Q: The target is a DUF4180 domain-containing protein from Eubacteriales: MQSQIINKIPIVRSLESHITSGPAAMDVIASLRYETGASAVVLYKDCLDESFFRLSSKLAGEVLQKFVNYKMRLAIVGDFSHYTSKPLRDFICESNKGSQVGFWHTEEEALAWLNR

The starting nanobody is: QGQLVESGGGLVQPGGSLRLSCADAGSAFSGSYMAWYRQAPGKERELVARIGPSGSANYADFVKGRFTISRDNAKSTLYLQMNSLKPEDTAMYYCARESILLLRRPDYWGQGTRVTVSA

Backbone model:
């Protein structure tokens, strides 16, 4: 663990391979924890396979459960305005009221939410 | 610092198999993404396969199921099982440690082991 320079939250703007499974998410969390010691992360939407945003695929549940289990808070940055699914929109709205996972348009919004 | 040492290369006939190993004498293996890259004469280094700390693996399209990446964290050793080898697999093969903060690009390389596939 690095010393008192750990107050920065890592920002992952892309991954060469999208997160497509719970095990892939677990490896991302493990690598972030190892390299930075952080317990929160900003991921850009493009790091996630698009099926994440189709709740019937169950990818969101699988991935987010890893973030809960391994105690890594998550803010996802991107444009979510094009999604028409009511269950997805409701999930995003409810998530943003909590503290575990949030969906924000900008890095600044995401970081502000993670630091509250 | 990591010290990555590859082994297991050699001369093999088309259709043959080789198992590459990469031992990490340093301290960074178990928490890092690890990868195999290769470089054929006159070409740029290209990703062959990548594996995360807990074993999630990704492969380049040209692998087409012929190679398997694996790791043994207790032994700090990375492996590449190479089956159905073809002449176009002839290259230097490099072990690499990758950083998620560099968008999963190598921050450290081994010296390489040579694989030659010919009759």
């Amino acid at each position: 663990m690095q010393s008192q320079i750990i107050n920065k939250i890592p920002i992952v703007r892309s991954l060469e391979s999208h997160i497509t499974s719970g095990p892939a998410a677990m490896d991302v969390i493990a690598s972030l924890r190892y390299e930075t010691g952080a317990s929160a992360v900003v991921l850009y939407k493009d790091c996630l396979d698009e099926s994440f945003f189709r709740l019937s695929s169950k990818l969101a549940g699988e991935v987010l459960q890893k973030f809960v289990n391994y105690k890594m808070r998550l803010a996802i940055v991107g444009d979510f305005s094009h999604y028409t699914s009511k269950p997805l929109r409701d999930f995003i709205c409810e998530s943003n009221k909590g503290s575990q996972v949030g969906f924000w348009h900008t890095e600044e919004e995401a970081l502000a939410w993670l630091n509250r | 610092q990591g010290q990555l040492v590859e082994s297991g290369g050699g001369l093999v006939q088309p259709g043959g198999s080789l198992r590459l190993s990469c031992a990490d004498a340093g301290s960074a293996f178990s928490g890092s993404y690890m990868a195999w890259y290769r470089q054929a004469p006159g070409k740029e280094r290209e990703l062959v396969a990548r594996i995360g700390p807990s074993g999630s693996a990704n492969y380049a399209d040209f692998v087409k199921g012929r190679f398997t990446i694996s790791r043994d964290n207790a032994k700090s050793t990375l492996y590449l099982q190479m089956n159905s080898l073809k002449p176009e697999d002839t290259a230097m093969y490099y072990c690499a440690r990758e950083s998620i903060l560099l968008l999963r690009r190598p921050d450290y390389w081994g010296q390489g082991t040579r694989v030659t596939v010919s009759a």

A: All structures and binding outcomes here are computed predictions, and none has been measured.

Q: Numbering each chain sequentially, how does the binder change p.Tyr33Asn/p.Ser54Lys/p.Ser99Asn affect the thermodynamic favourability of binding?

A: It is predicted to fall sharply. In the starting design, our first reference, Tyr33 lies against the target's Asp27 and Ser31, while Ser54 and Ser99 hydrogen-bond to target Asp27 and Glu35 respectively. The variant has no reliable pose, and no single change can be blamed.

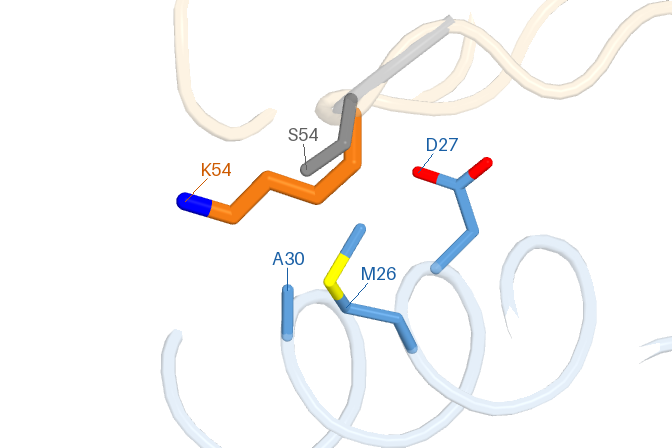
The p.Ser54Lys change near target Met26, Asp27 and Ala30, with the old side chain gray, the new one orange and target residues blue. The close-ups each come from a single predicted structure, whose polar contacts are dashed; the description keeps to bonds found in a majority of the models.

Q: How would you describe the impact of p.Ser56Thr?

A: Negative, by prediction. In CDR2, threonine keeps serine's hydrogen bonds to target Asp27 and adds packing against Ala24, so the contacts do not explain the decline.

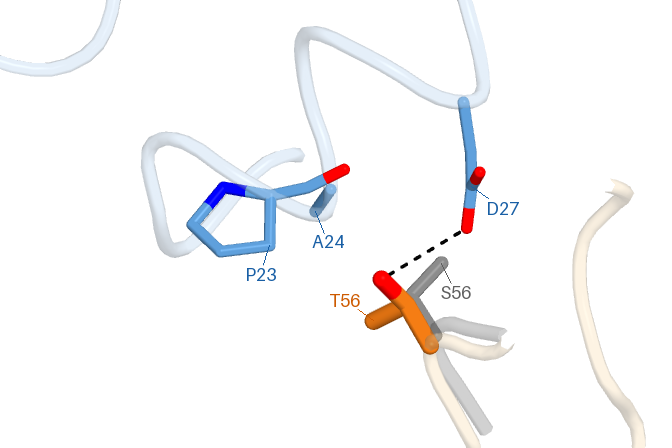
The p.Ser56Thr change with target Pro23, Ala24 and Asp27.

Q: Does p.Ser54Gly give better affinity than the reference has?

A: Yes, predicted affinity is better, and this becomes the reference. This CDR2 position gives up its side-chain hydrogen bond to target Asp27 but keeps the backbone one. Glycine may let the loop settle around the aspartate with less strain.

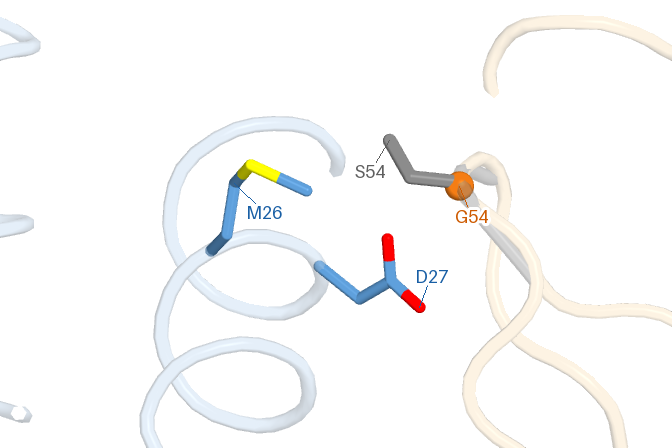
The p.Ser54Gly change with target Met26 and Asp27.

Q: Explain briefly how p.Leu103Ser changes binding.

A: It boosts predicted binding and is carried forward. In CDR3, leucine only grazes target Arg13, Ser14 and Glu16. Serine hydrogen-bonds to Ser14's side chain and backbone, and pairs its own backbone with that of Glu16. A small polar residue seems to suit this target loop, even though binder Arg50 loses its salt bridge to Glu16.

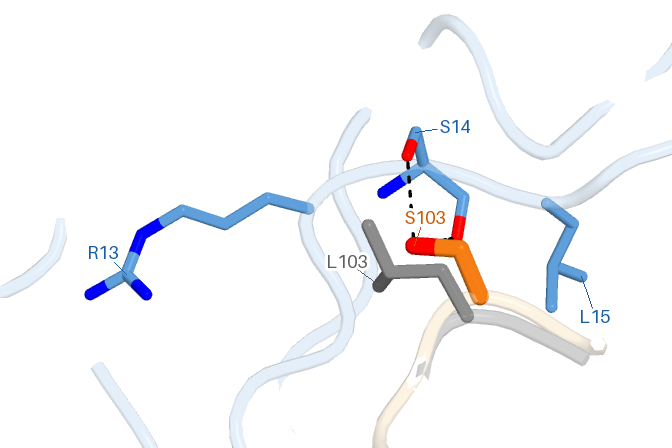
The p.Leu103Ser change with target Arg13, Ser14 and Leu15.

Q: What happens to the favourability of binding with p.Ile100Leu?

A: It goes down in the model. Ile100 in CDR3 packs against target Leu15, Val28, Ser31, Leu32 and Glu35. Leucine, branching farther from the backbone, loses the packing with Leu15 and Glu35, and binder Ser103 loses its backbone bond to target Glu16. Shape apparently matters on this largely hydrophobic patch.

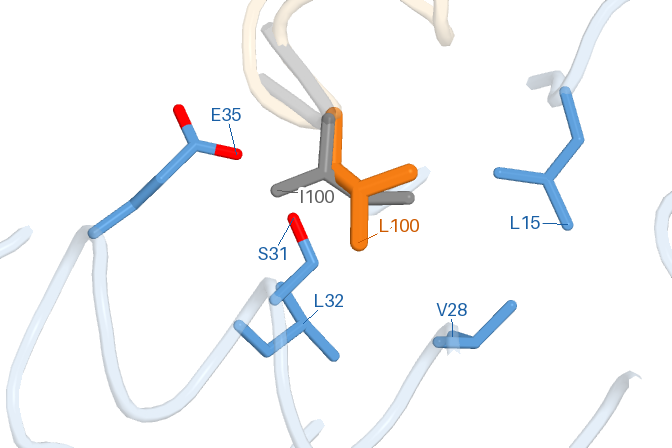
The p.Ile100Leu change with target Leu15, Val28, Ser31, Leu32 and Glu35.

Q: What is the impact of p.Ile100Leu/p.Arg104Gly/p.Arg105Lys?

A: Positive, the prediction says, and all three enter the reference. Gly104 gives up arginine's hydrogen bonds to the target backbone at Glu16 and Ser17, while Lys105 rests against Glu16, which Arg105 hardly reaches. Binder Gly31 and Pro53 gain contacts with target Ser31. Leu100 sheds the same packing as before and is unfavourable alone, so the benefit probably involves one or both of its companions.

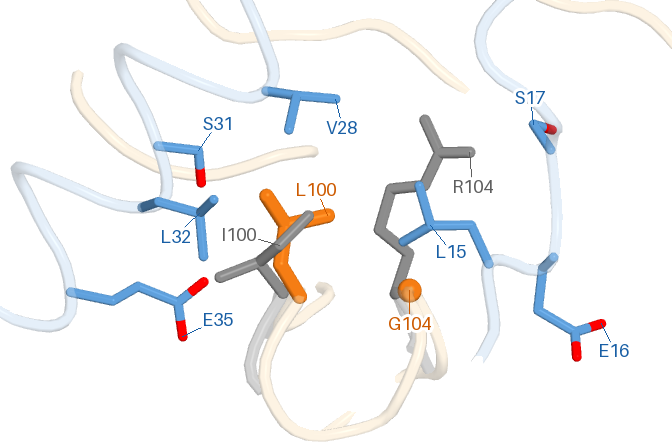
The p.Ile100Leu/p.Arg104Gly changes with target Leu15, Glu16, Ser17, Val28, Ser31, Leu32 and Glu35.

Q: Does p.Gly54Tyr/p.Ser103Ile/p.Lys105Asn improve on this reference's affinity?

A: No, predicted affinity is far poorer. The variant cannot be placed with confidence, so its contacts are unknown. Isoleucine lacks the hydroxyl that Ser103 offers target Ser14, and tyrosine might crowd the loop beside target Asp27, but the effects cannot be separated.

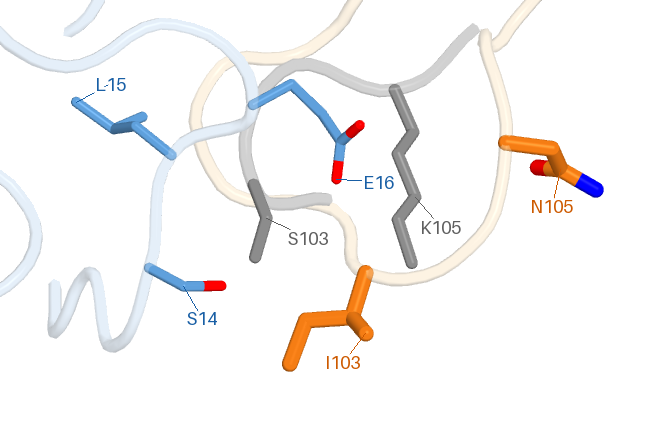
The p.Ser103Ile/p.Lys105Asn changes, laid onto the earlier design's pose, with target Ser14, Leu15 and Glu16.

Q: What does p.Ser99Lys/p.Leu101Asn/p.Ser103Glu do to binding?

A: It severely erodes predicted binding. Lys99 lies against target Glu35 without serine's hydrogen bond, and Asn101 trades leucine's packing on target Thr36 for a backbone bond to Glu35. Glu103 still bonds to target Ser14 but loses the links to that loop's backbone. Any of these may contribute, and the return of binder Arg50's salt bridge does not compensate.

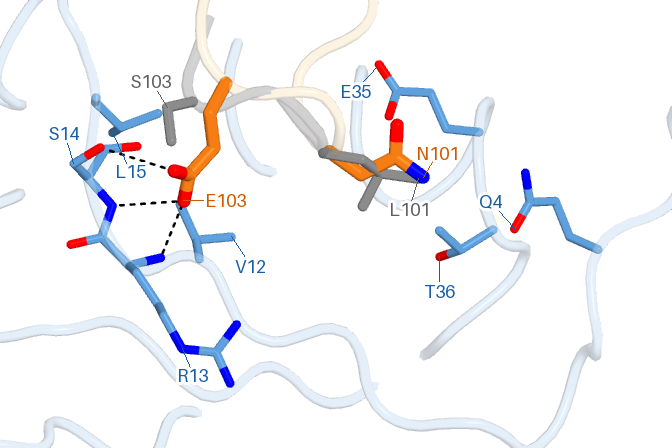
The p.Leu101Asn/p.Ser103Glu changes with target Gln4, Val12, Arg13, Ser14, Leu15, Glu35 and Thr36.

Q: How is favourability affected by p.Ser103Ile/p.Gly104Arg/p.Lys105Glu?

A: It drops steeply in the prediction. Ile103 loses serine's hydrogen bonds to target Ser14 and Glu16, and neither Arg104 nor Glu105 holds a lasting contact. This stretch of CDR3 seems to let go, perhaps partly because Glu105 repels target Glu16, where lysine rests in the reference.

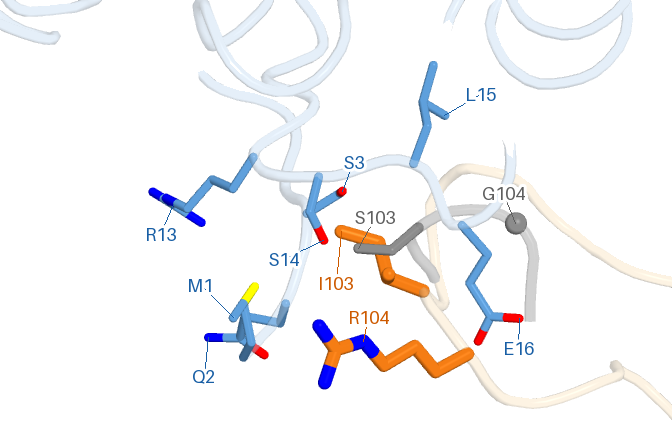
The p.Ser103Ile/p.Gly104Arg changes with target Met1, Gln2, Ser3, Arg13, Ser14, Leu15 and Glu16.

Q: How would you describe the effect of p.Tyr33Leu?

A: Strongly negative, as modelled. Tyr33 in CDR1 spans Asp27, Val28 and Ser31 on the target helix and hydrogen-bonds to Val28's backbone. Leucine reaches only Ser31, which suggests that hydrophobicity alone cannot replace a broad ring tipped with a hydroxyl.

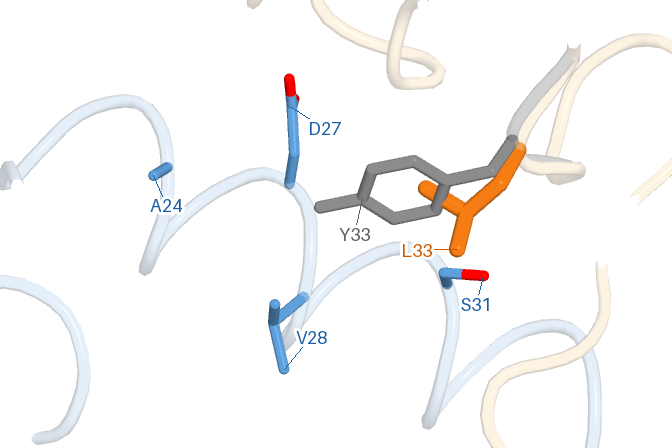
The p.Tyr33Leu change with target Ala24, Asp27, Val28 and Ser31.

Q: Does p.Leu100Phe give better affinity than the reference?

A: No, expected affinity is much poorer. The ring keeps leucine's contacts and adds packing with target Leu15 and Glu35. However, binder Tyr33 and Ser103 lose hydrogen bonds to the target backbone, and Leu101 leaves target Thr36. The extra bulk may push these residues out of position.

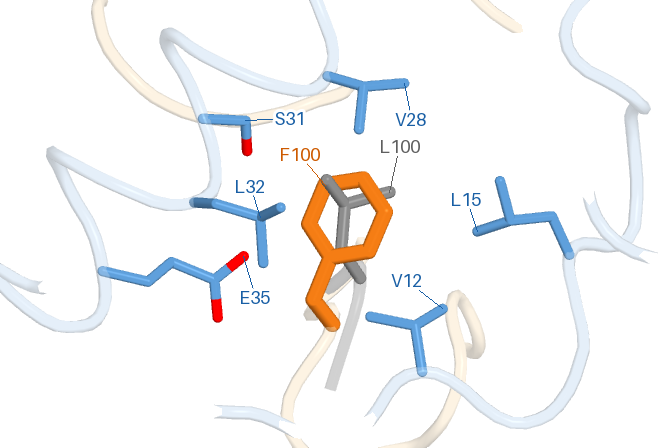
The p.Leu100Phe change with target Val12, Leu15, Val28, Ser31, Leu32 and Glu35.

Q: Briefly, how does p.Gly52Asn alter binding?

A: It greatly weakens modelled binding. Gly52 in CDR2 only brushes target Asp27, whereas asparagine packs against it and forms a hydrogen bond. Yet binder Tyr33, Arg50 and Pro53 lose contacts with target Val28, Ser17 and Ser31 respectively. There may be too little room here for a side chain.

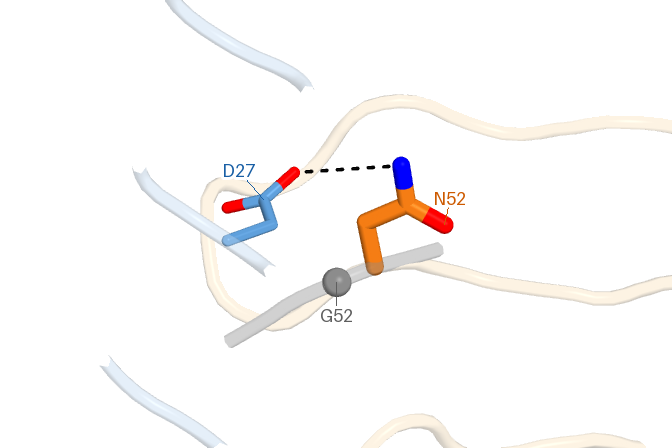
The p.Gly52Asn change with target Asp27.

Q: How does favourability respond to p.Ser27Tyr/p.Arg50Thr/p.Gly54His?

A: It is computed to go down. Binder position 27 loses its faint touch on target Tyr34, and Thr50 lacks arginine's hydrogen bond to target Ser17. His54 adds packing with target Met26 and a hydrogen bond to Asp27, but losing arginine's reach or glycine's flexibility may cost more.

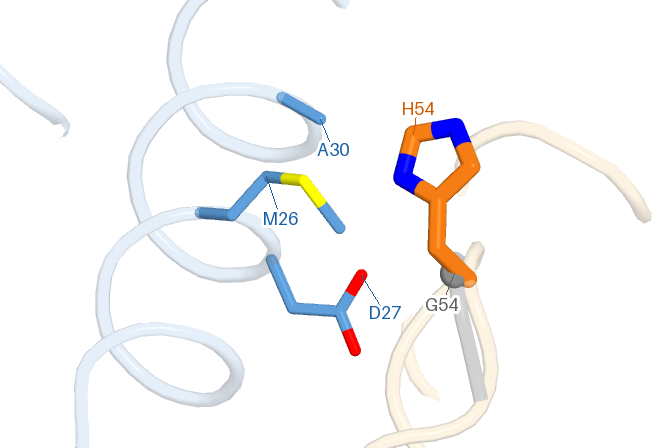
The p.Gly54His change with target Met26, Asp27 and Ala30.

Q: What impact does p.Ser56Thr have on the current reference?

A: Negligible, according to the prediction, so Ser56 stays. Threonine keeps the bonds to target Asp27, touches Ala24, and exchanges packing on Pro23 for a hydrogen bond to its backbone. The same change is unfavourable in the starting design, so its cost seems to depend on the surrounding sequence.

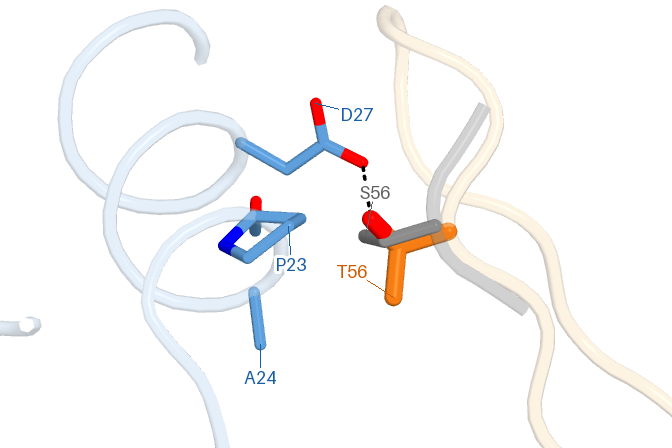
The p.Ser56Thr change with target Pro23, Ala24 and Asp27.

Q: Is affinity better with p.Gly104Met?

A: No, predicted affinity is about equal, and Gly104 stays. Methionine lies along target Leu15, Glu16 and Ser17, where glycine makes little contact, but binder Tyr33 loses its hydrogen bond to target Val28. The gain and loss may cancel.

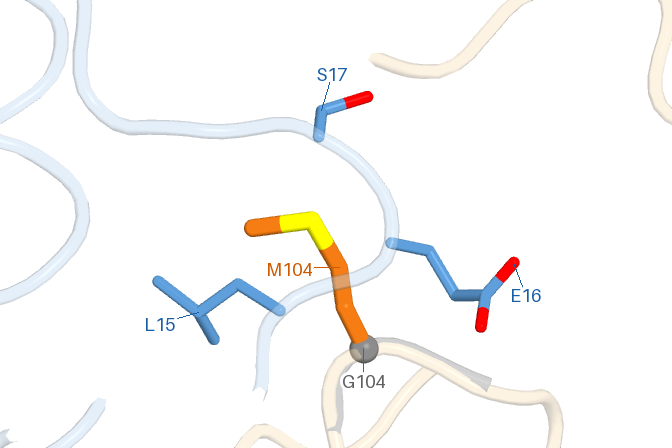
The p.Gly104Met change with target Leu15, Glu16 and Ser17.

Q: Explain briefly what p.Gly52Pro does to binding.

A: It badly erodes predicted binding. Proline presses against target Asp27, but binder Tyr33 loses both its packing and its hydrogen bond with target Val28, and Arg50 loses its bond to target Ser17. As with asparagine, filling this space appears to disturb the neighbouring contacts.

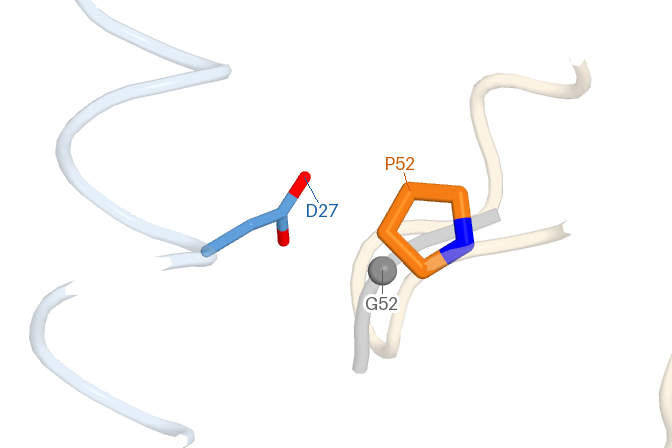
The p.Gly52Pro change with target Asp27.

Q: Which design comes out best overall?

A: The one carrying p.Ser54Gly/p.Ile100Leu/p.Leu103Ser/p.Arg104Gly/p.Arg105Lys, which has a confidently modelled interface and is predicted to bind far better than the start. Its sequence is: QGQLVESGGGLVQPGGSLRLSCADAGSAFSGSYMAWYRQAPGKERELVARIGPGGSANYADFVKGRFTISRDNAKSTLYLQMNSLKPEDTAMYYCARESLLLSGKPDYWGQGTRVTVSA

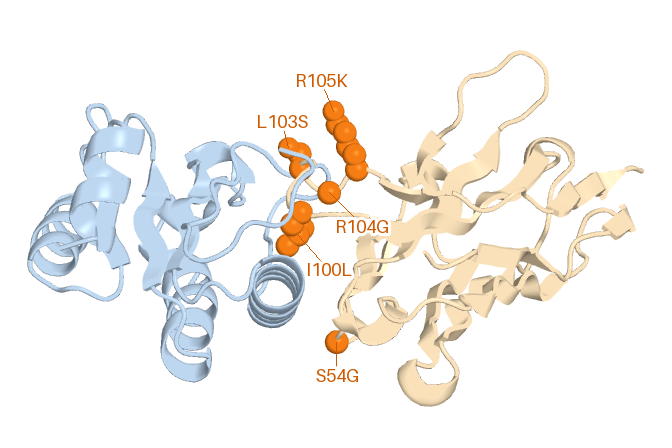
The whole final complex, with the target pale blue, the binder pale orange and side chains that differ from the start as orange spheres.

Q: What does this target want from a binder?

A: Along the target helix, the predictions favour binder Tyr33 across Asp27, Val28 and Ser31, and a compact CDR2 that holds target Asp27 through backbone hydrogen bonds and the hydroxyl of Ser56. Glycine is preferred at binder positions 52 and 54.

In CDR3, they favour a medium aliphatic side chain at 100 against target Val28 and Leu32. The best design has leucine, although isoleucine does better in the direct comparison. Binder Ser99 and Leu101 meet target Glu35 and Thr36, though neither is tested alone. The target loop from Ser14 to Glu16 prefers a small polar partner in binder Ser103, with Lys105 nearby, while position 104 accepts glycine or methionine.

The predictions argue against adding a side chain at binder position 52, replacing the tyrosine at 33, putting an aromatic ring at 100 or using a bulky hydrophobic residue at 103. An added contact tends not to pay when it comes at the expense of the hydrogen bonds and packing around it.